Client: The target is a MarR family transcriptional regulator from Actinomycetota.

Target sequence: MADHSSTALLDHLGRLSRSRAEAALAPLGMRSRHLVALTLLREHGPGTQQALAASLSIDRTNLVGLLNELEAGGHVTRHRSPEDRRRHIVALTPAGEQVLQDAEQRVADAEEELLQRLSAEERETLYALLARATNGHAIDCVGEAGLRDPQPQLDAAP

Starting minibinder: MSIEDLIIAYRMLKSLFVRGEATDFEILHLFKAERKLVDAGDEEIQRRFDALKAGLFNEEAARAFKRRYR

Backbone model:
Amino acid sequence: MADHSSTALLDHLGRLSRSRAEAALAPLGMRSRHLVALTLLREHGPGTQQALAASLSIDRTNLVGLLNELEAGGHVTRHRSPEDRRRHIVALTPAGEQVLQDAEQRVADAEEELLQRLSAEERETLYALLARATNGHAIDCVGEAGLRDPQPQLDAAP
Amino acid sequence: MSIEDLIIAYRMLKSLFVRGEATDFEILHLFKAERKLVDAGDEEIQRRFDALKAGLFNEEAARAFKRRYR
Repeated sequence: MADHSSTALLDHLGRLSRSRAEAALAPLGMRSRHLVALTLLREHGPGTQQALAASLSIDRTNLVGLLNELEAGGHVTRHRSPEDRRRHIVALTPAGEQVLQDAEQRVADAEEELLQRLSAEERETLYALLARATNGHAIDCVGEAGLRDPQPQLDAAP
Repeated sequence: MSIEDLIIAYRMLKSLFVRGEATDFEILHLFKAERKLVDAGDEEIQRRFDALKAGLFNEEAARAFKRRYR
């Protein structure tokens, strides 16, 4: 029964999922990084470049490049903060909101195509199994909240 | 999909995000999961979500930066 390895299939499906999502974004001139940046701006509103860099876990140089691409596409604006003219505020434009919606739909369609051999019920079961399997395997924050157990929990536990 | 499965996924993805360890697609799913939990009307999740948003851009970014460059 347990002789076959589901983890090999999960590894393959995960790589395929990421590859197909990126391919779905490419016609919009976007990569997943662009989609995350636009998503953060929609969810949290305008923010400084520094706050966005931290949220995306990238350095400032790479963020500037990302924002240059988004601004060139008309998807964001940058303007100096009224409170501190040395800081720039990044904001989503109406065109950026539209491309974000288009990108979300393309990624959703790519997922539907990837999983189309599964029924809707089977997809729900798959999600439940994966959620259950991943529960309790959170990696400790290094140097602050370490767990000594064989399986780390989420930082605050479930 | 049960709300319990979504809560399990949300907690894991949120922990990865706060630690600066989430991939792009994990971040995207985090926000999708948050929206579904808000739409489900779970008051406890909404309270946690609101408290988190109050500090997110500056406070969480600072904590993730400290963890990364300790």

Consultant: Every structure and binding outcome here comes from prediction, not measurement.

Client: Which way does affinity move with R11Y+F25V+F31K+R67W in the binder?

Consultant: Sharply downward, by prediction. The binder's F25 rests against target R18, A21 and S32, and its F31 against target T39, L40, E43 and H44, while the two arginines contribute little contact. The variant cannot be placed reliably on the target. Losing both rings from helix 2 is a plausible cause, though no replacement is isolated. The starting sequence remains the working design.

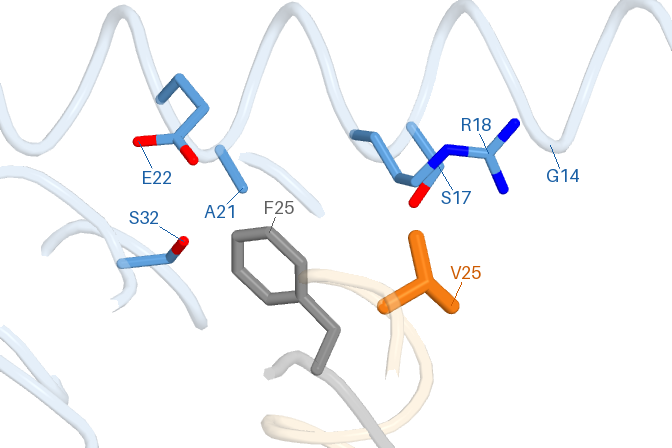
F25V near target R18, A21 and S32, with the old side chain gray, the new one orange and target residues blue. Throughout, dashed lines are the polar contacts of just the one model drawn; the discussion ignores those that don't recur across predictions.

Client: Does F57D tend to improve or spoil binding?

Consultant: It is predicted to do neither. F57, in binder helix 3, lies against target L40, H44 and L52, whereas aspartate finds no lasting partner. The binder shifts, its L56 leaves target H44, and its R19 gains a hydrogen bond to the backbone of target A138. That may offset the lost packing. The replacement is not kept.

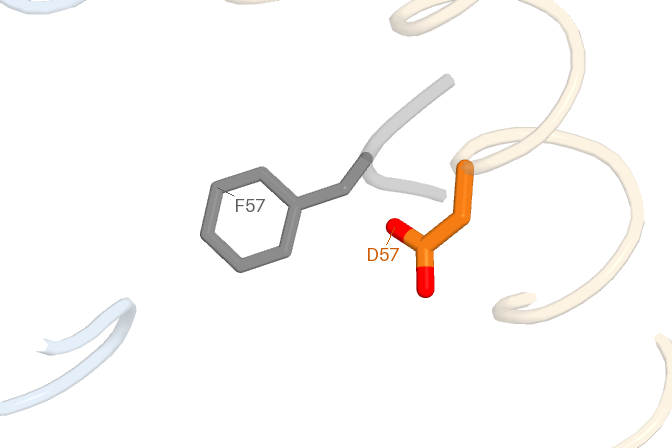
F57D, with no target residue near enough to draw.

Client: Is D24I a gain or a loss?

Consultant: A large predicted loss. D24, in binder helix 2, nestles against target S32, R33 and V36. It hydrogen-bonds to S32 and the R33 backbone, and forms a salt bridge with R33. An isoleucine side chain can make none of those polar bonds, and no dependable binding arrangement emerges. The aspartate looks like an anchor, and it stays.

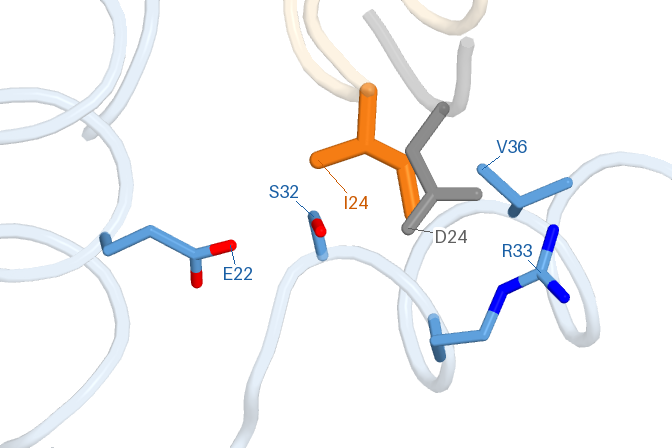
D24I beside target S32, R33 and V36.

Client: Is binding enhanced by L56Y?

Consultant: No, predicted binding is essentially unaltered. The binder's leucine touches target H44, while the larger tyrosine meets target L147 in a shifted complex, where binder F57 loses target L52. This looks like an even exchange of packing, and the working design stands.

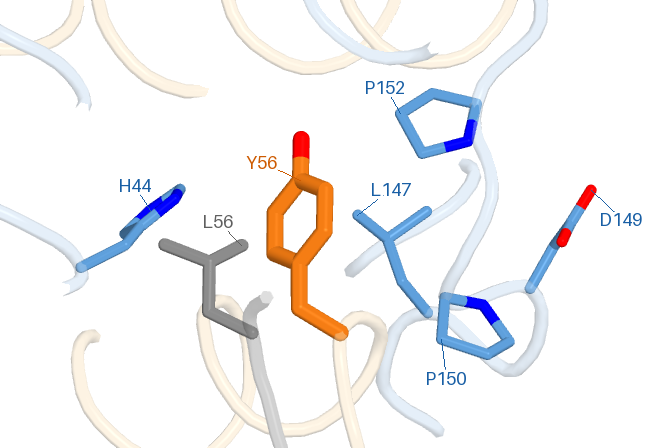
L56Y with target H44, L147 and P150.

Client: Is A61E predicted to be the better binder?

Consultant: No, predicted comparable. Binder A61 only grazes target A54 and S55, and glutamate makes no consistent contact. As the binder shifts, its L56 loses target H44 and its F57 loses target L40 and L52, suggesting that this helix 3 packing matters little. Alanine stays.

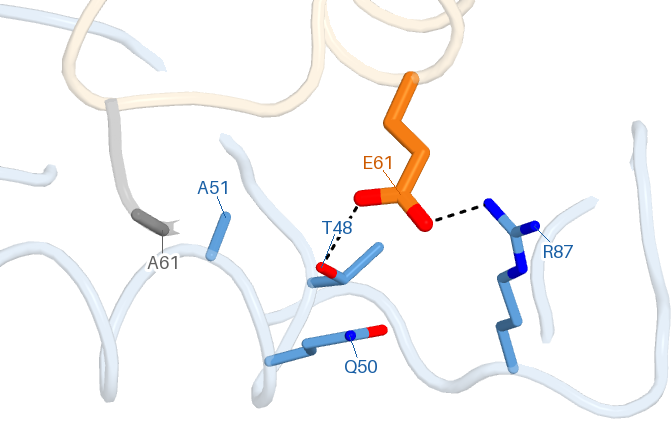
A61E near target Q50, A51 and R87.

Client: Will D5Y+R11L+D24H+F31Y let the binder engage more strongly?

Consultant: No, far less strongly in the prediction. Binder D5 lies against target Y127 and A128, R11 just brushes target L154, D24 bonds to target S32 and R33, and F31 covers the target patch around T39 and L40. The variant has no trustworthy placement and is dropped. Losing the aspartate's negative charge would fit the D24I round, but the other three replacements may contribute.

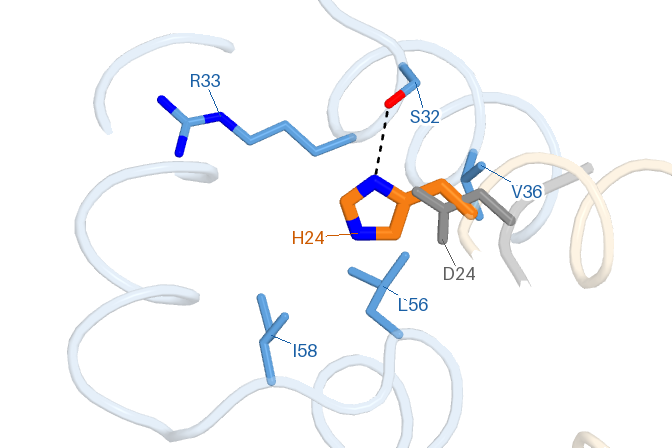
D24H with target S32, R33 and V36.

Client: Which way does affinity move with L56H?

Consultant: Nowhere; computed affinity stays put. The binder's leucine meets target H44, but the more polar histidine holds no contact. The binder shifts, and its F57 comes away from target L40, H44 and L52. Again that patch appears dispensable, and the working design is unchanged.

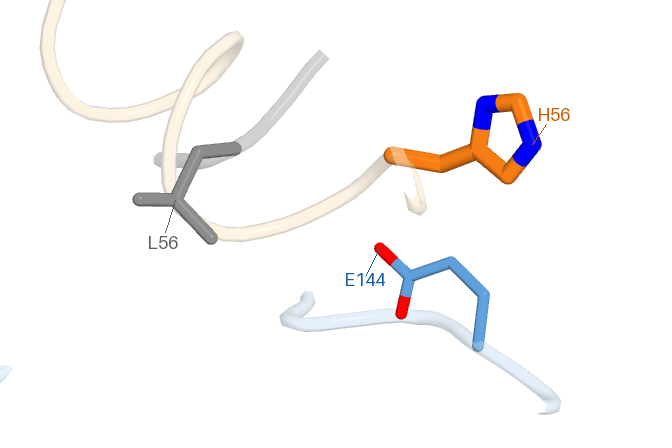
L56H near target E144.

Client: Does F31L improve or spoil binding?

Consultant: It is predicted to improve it. The binder's phenylalanine spans target T39, L40, E43 and H44, while leucine keeps only T39 and L40. The binder shifts, bringing helix 1 to target A138: binder M12 packs against it and binder S15 hydrogen-bonds to its backbone. Binder R35 also moves away from the like-charged target R42. A smaller hydrophobic side chain may let the whole binder settle better. F31L enters the working design.

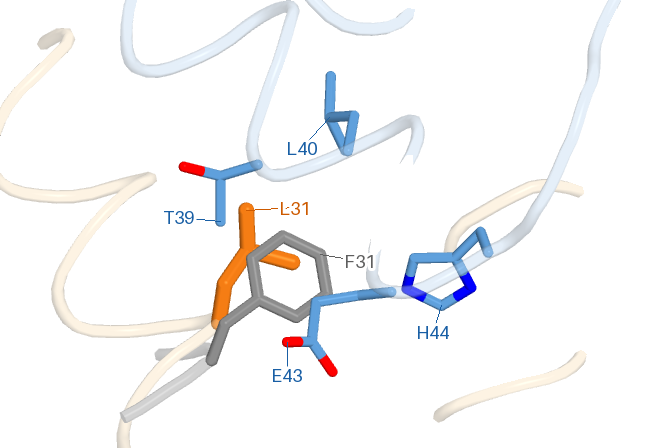
F31L against target T39, L40, E43 and H44.

Client: Is R63Y a gain or a loss?

Consultant: A wash, by prediction. Binder R63 skims target Q50, and tyrosine has no lasting contact, so its ring apparently adds nothing. The binder sits differently, which these contacts do not explain. Arginine stays.

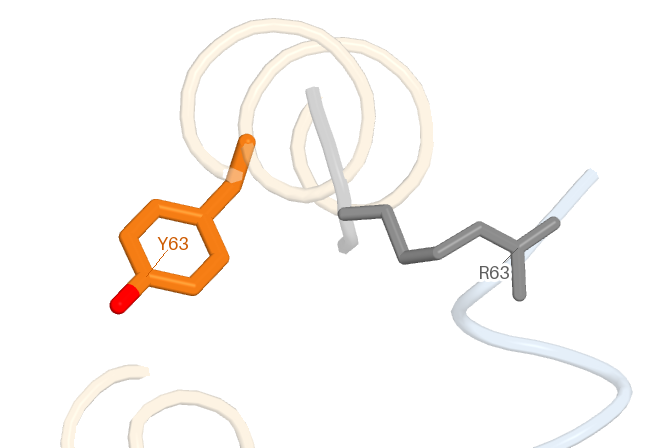
R63Y, with no target residue close enough to show.

Client: Is binding enhanced by A62L?

Consultant: No, modelled binding is essentially unaltered. Neither side chain at this helix 3 position holds on to the target. A shift brings binder M12 against target T134 and lets the backbone of binder G20 hydrogen-bond to target S57, without a clear benefit. The replacement is not carried forward.

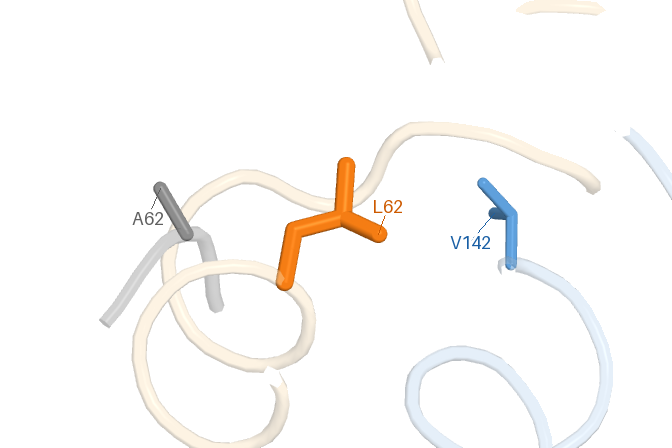
A62L near target V142.

Client: Is R11K+V18L+E34N+L52R predicted to be the better binder?

Consultant: No, predicted worse. In the working design, binder R11 leans on target I139 and binder E34 grazes target H44, while binder V18 and L52 have no regular partners. None of the four new side chains keeps a contact, and the binder lies differently. Lysine preserves the charge but lacks arginine's broad, flat tip, which might matter, though this round cannot separate the replacements. All are dropped.

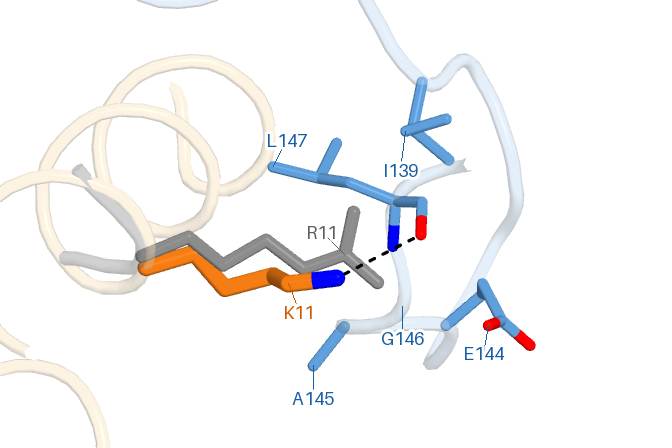
R11K with target I139, E144 and L147.

Client: Will N58L let the binder engage more strongly?

Consultant: No, about as strongly, as modelled. Neither asparagine nor leucine maintains a target contact from this spot in helix 3, so the added hydrophobic surface seems to go unused. The binder takes a different position, for no reason evident in the contacts. Asparagine stays.

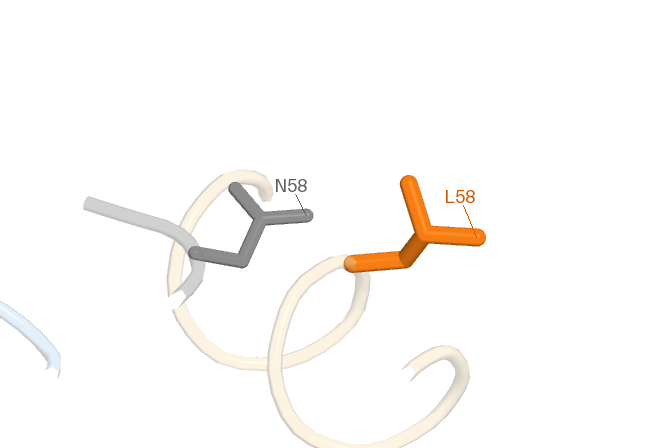
N58L, with no target residue within drawing range.

Client: Which way does affinity move with M12F+L28Y+L56F+E59Y?

Consultant: Upward, by prediction. The binder adopts a different placement. In helix 1, M12 touches target A138, whereas F12 meets target T134 and H137. In helix 2, Y28 keeps leucine's contacts with target L35 and T39, and trades target V36 for E104. In helix 3, position 56 moves from target H44 to I139 and V142, and position 59 from target A51 to I139.

Aromatic rings plausibly suit the hydrophobic I139 and V142, and tyrosine suits a site that mixes leucine with polar neighbours. No single replacement can take the credit, and all four join F31L in the working design.

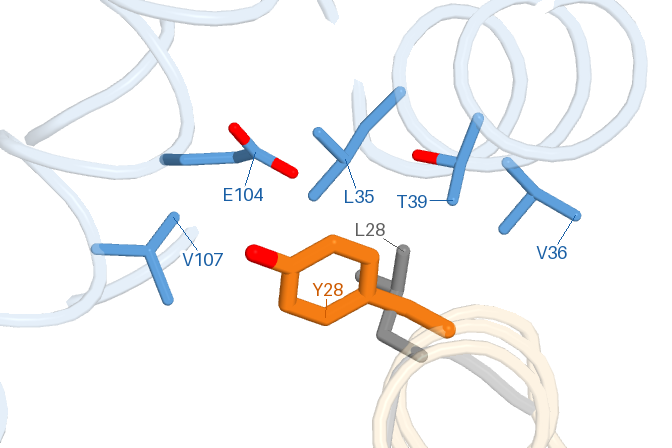
L28Y among target L35, V36, T39 and E104.

Client: Does I27K improve or spoil binding?

Consultant: Neither, according to the prediction. Both side chains rest on target V36, probably because lysine's hydrocarbon stem can stand in for isoleucine. Lysine adds a hydrogen bond to the backbone of target L56. Meanwhile binder F17 trades target S55 for S57, and binder D5 loses target A128. These changes seem to cancel, so isoleucine stays.

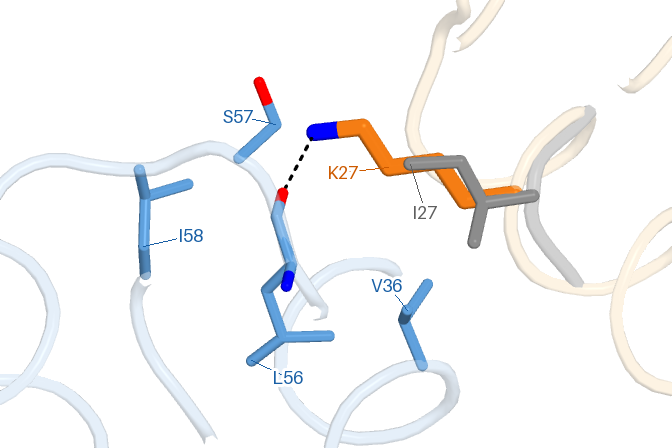
I27K beside target V36, L56 and S57.

Client: Is F25S a gain or a loss?

Consultant: A predicted loss. Binder F25 fits among target A21, E22, L25, S32 and L35, and the small, polar serine keeps none of those contacts. Binder D24 also loses its hydrogen bond to target S32, and binder F12 leaves target H137. The ring probably both covers a largely hydrophobic patch and steadies the neighbouring anchor, and it is retained.

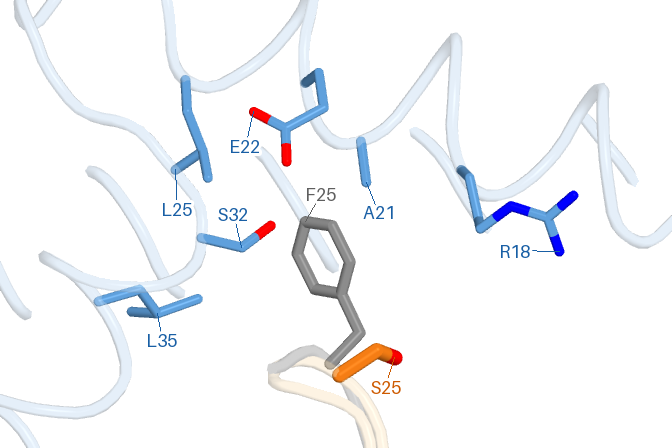
F25S among target A21, E22, L25, S32 and L35.

Client: Is binding enhanced by R11W?

Consultant: No, predicted binding is greatly diminished. Binder R11 now hydrogen-bonds to target N135 and the backbones of target I139 and V142, while lying against target A138. Tryptophan sustains no contact, the binder shifts, and its S15 loses target A138 and I139, including a backbone hydrogen bond. A rigid ring with one donor presumably cannot replace arginine's several. A residue that starts out marginal has apparently become central, and it stays.

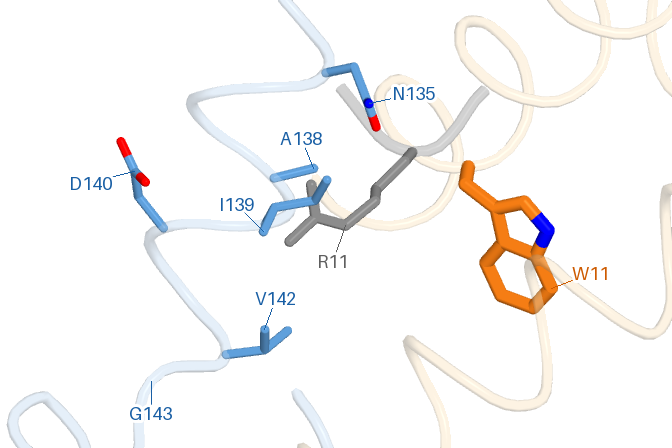
R11W with target N135, A138, I139 and V142.

Client: Which design is best overall?

Consultant: The one carrying M12F+L28Y+F31L+L56F+E59Y. It is predicted to bind far better than the start, with a confidently modelled interface.

Final sequence: MSIEDLIIAYRFLKSLFVRGEATDFEIYHLLKAERKLVDAGDEEIQRRFDALKAGFFNYEAARAFKRRYR

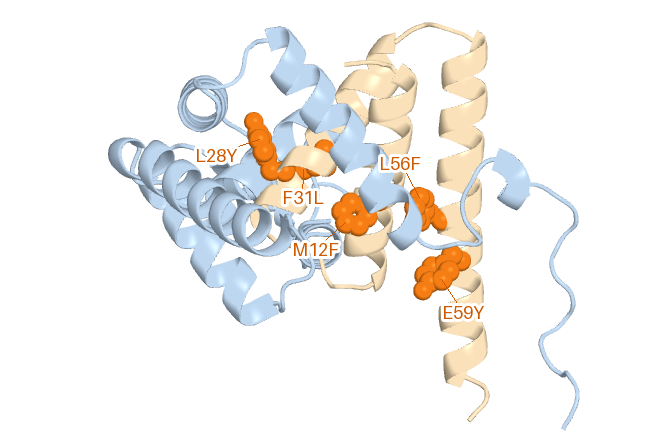
The final complex, with the target pale blue, the binder pale orange and side chains that differ from the start as orange spheres.

Client: What does this target want from a binder?

Consultant: The predictions favor two contact areas. On binder helix 2, they favor aspartate at 24 for target S32 and R33, a large hydrophobic ring at 25 for target A21, L25 and L35, and leucine over phenylalanine at 31 for target T39 and L40. Binder K32 and R35 add salt bridges to target E104 and E43, respectively, though neither is varied.

The second area is the target stretch from T134 to E144. There the predictions favor arginine at binder position 11, with binder S15 and R19 also hydrogen-bonding to the target backbone. Aromatic side chains at binder positions 12, 56 and 59 cover this stretch, and are favored as a group with tyrosine at 28.

The predictions argue against removing the charge at binder position 24, putting a small polar residue at 25, or exchanging the arginine at 11 for a bulky ring. Single replacements at loosely engaged helix 3 positions bring no expected gain, but recheck the contacts whenever the binder moves, because a peripheral residue can come to carry the interface.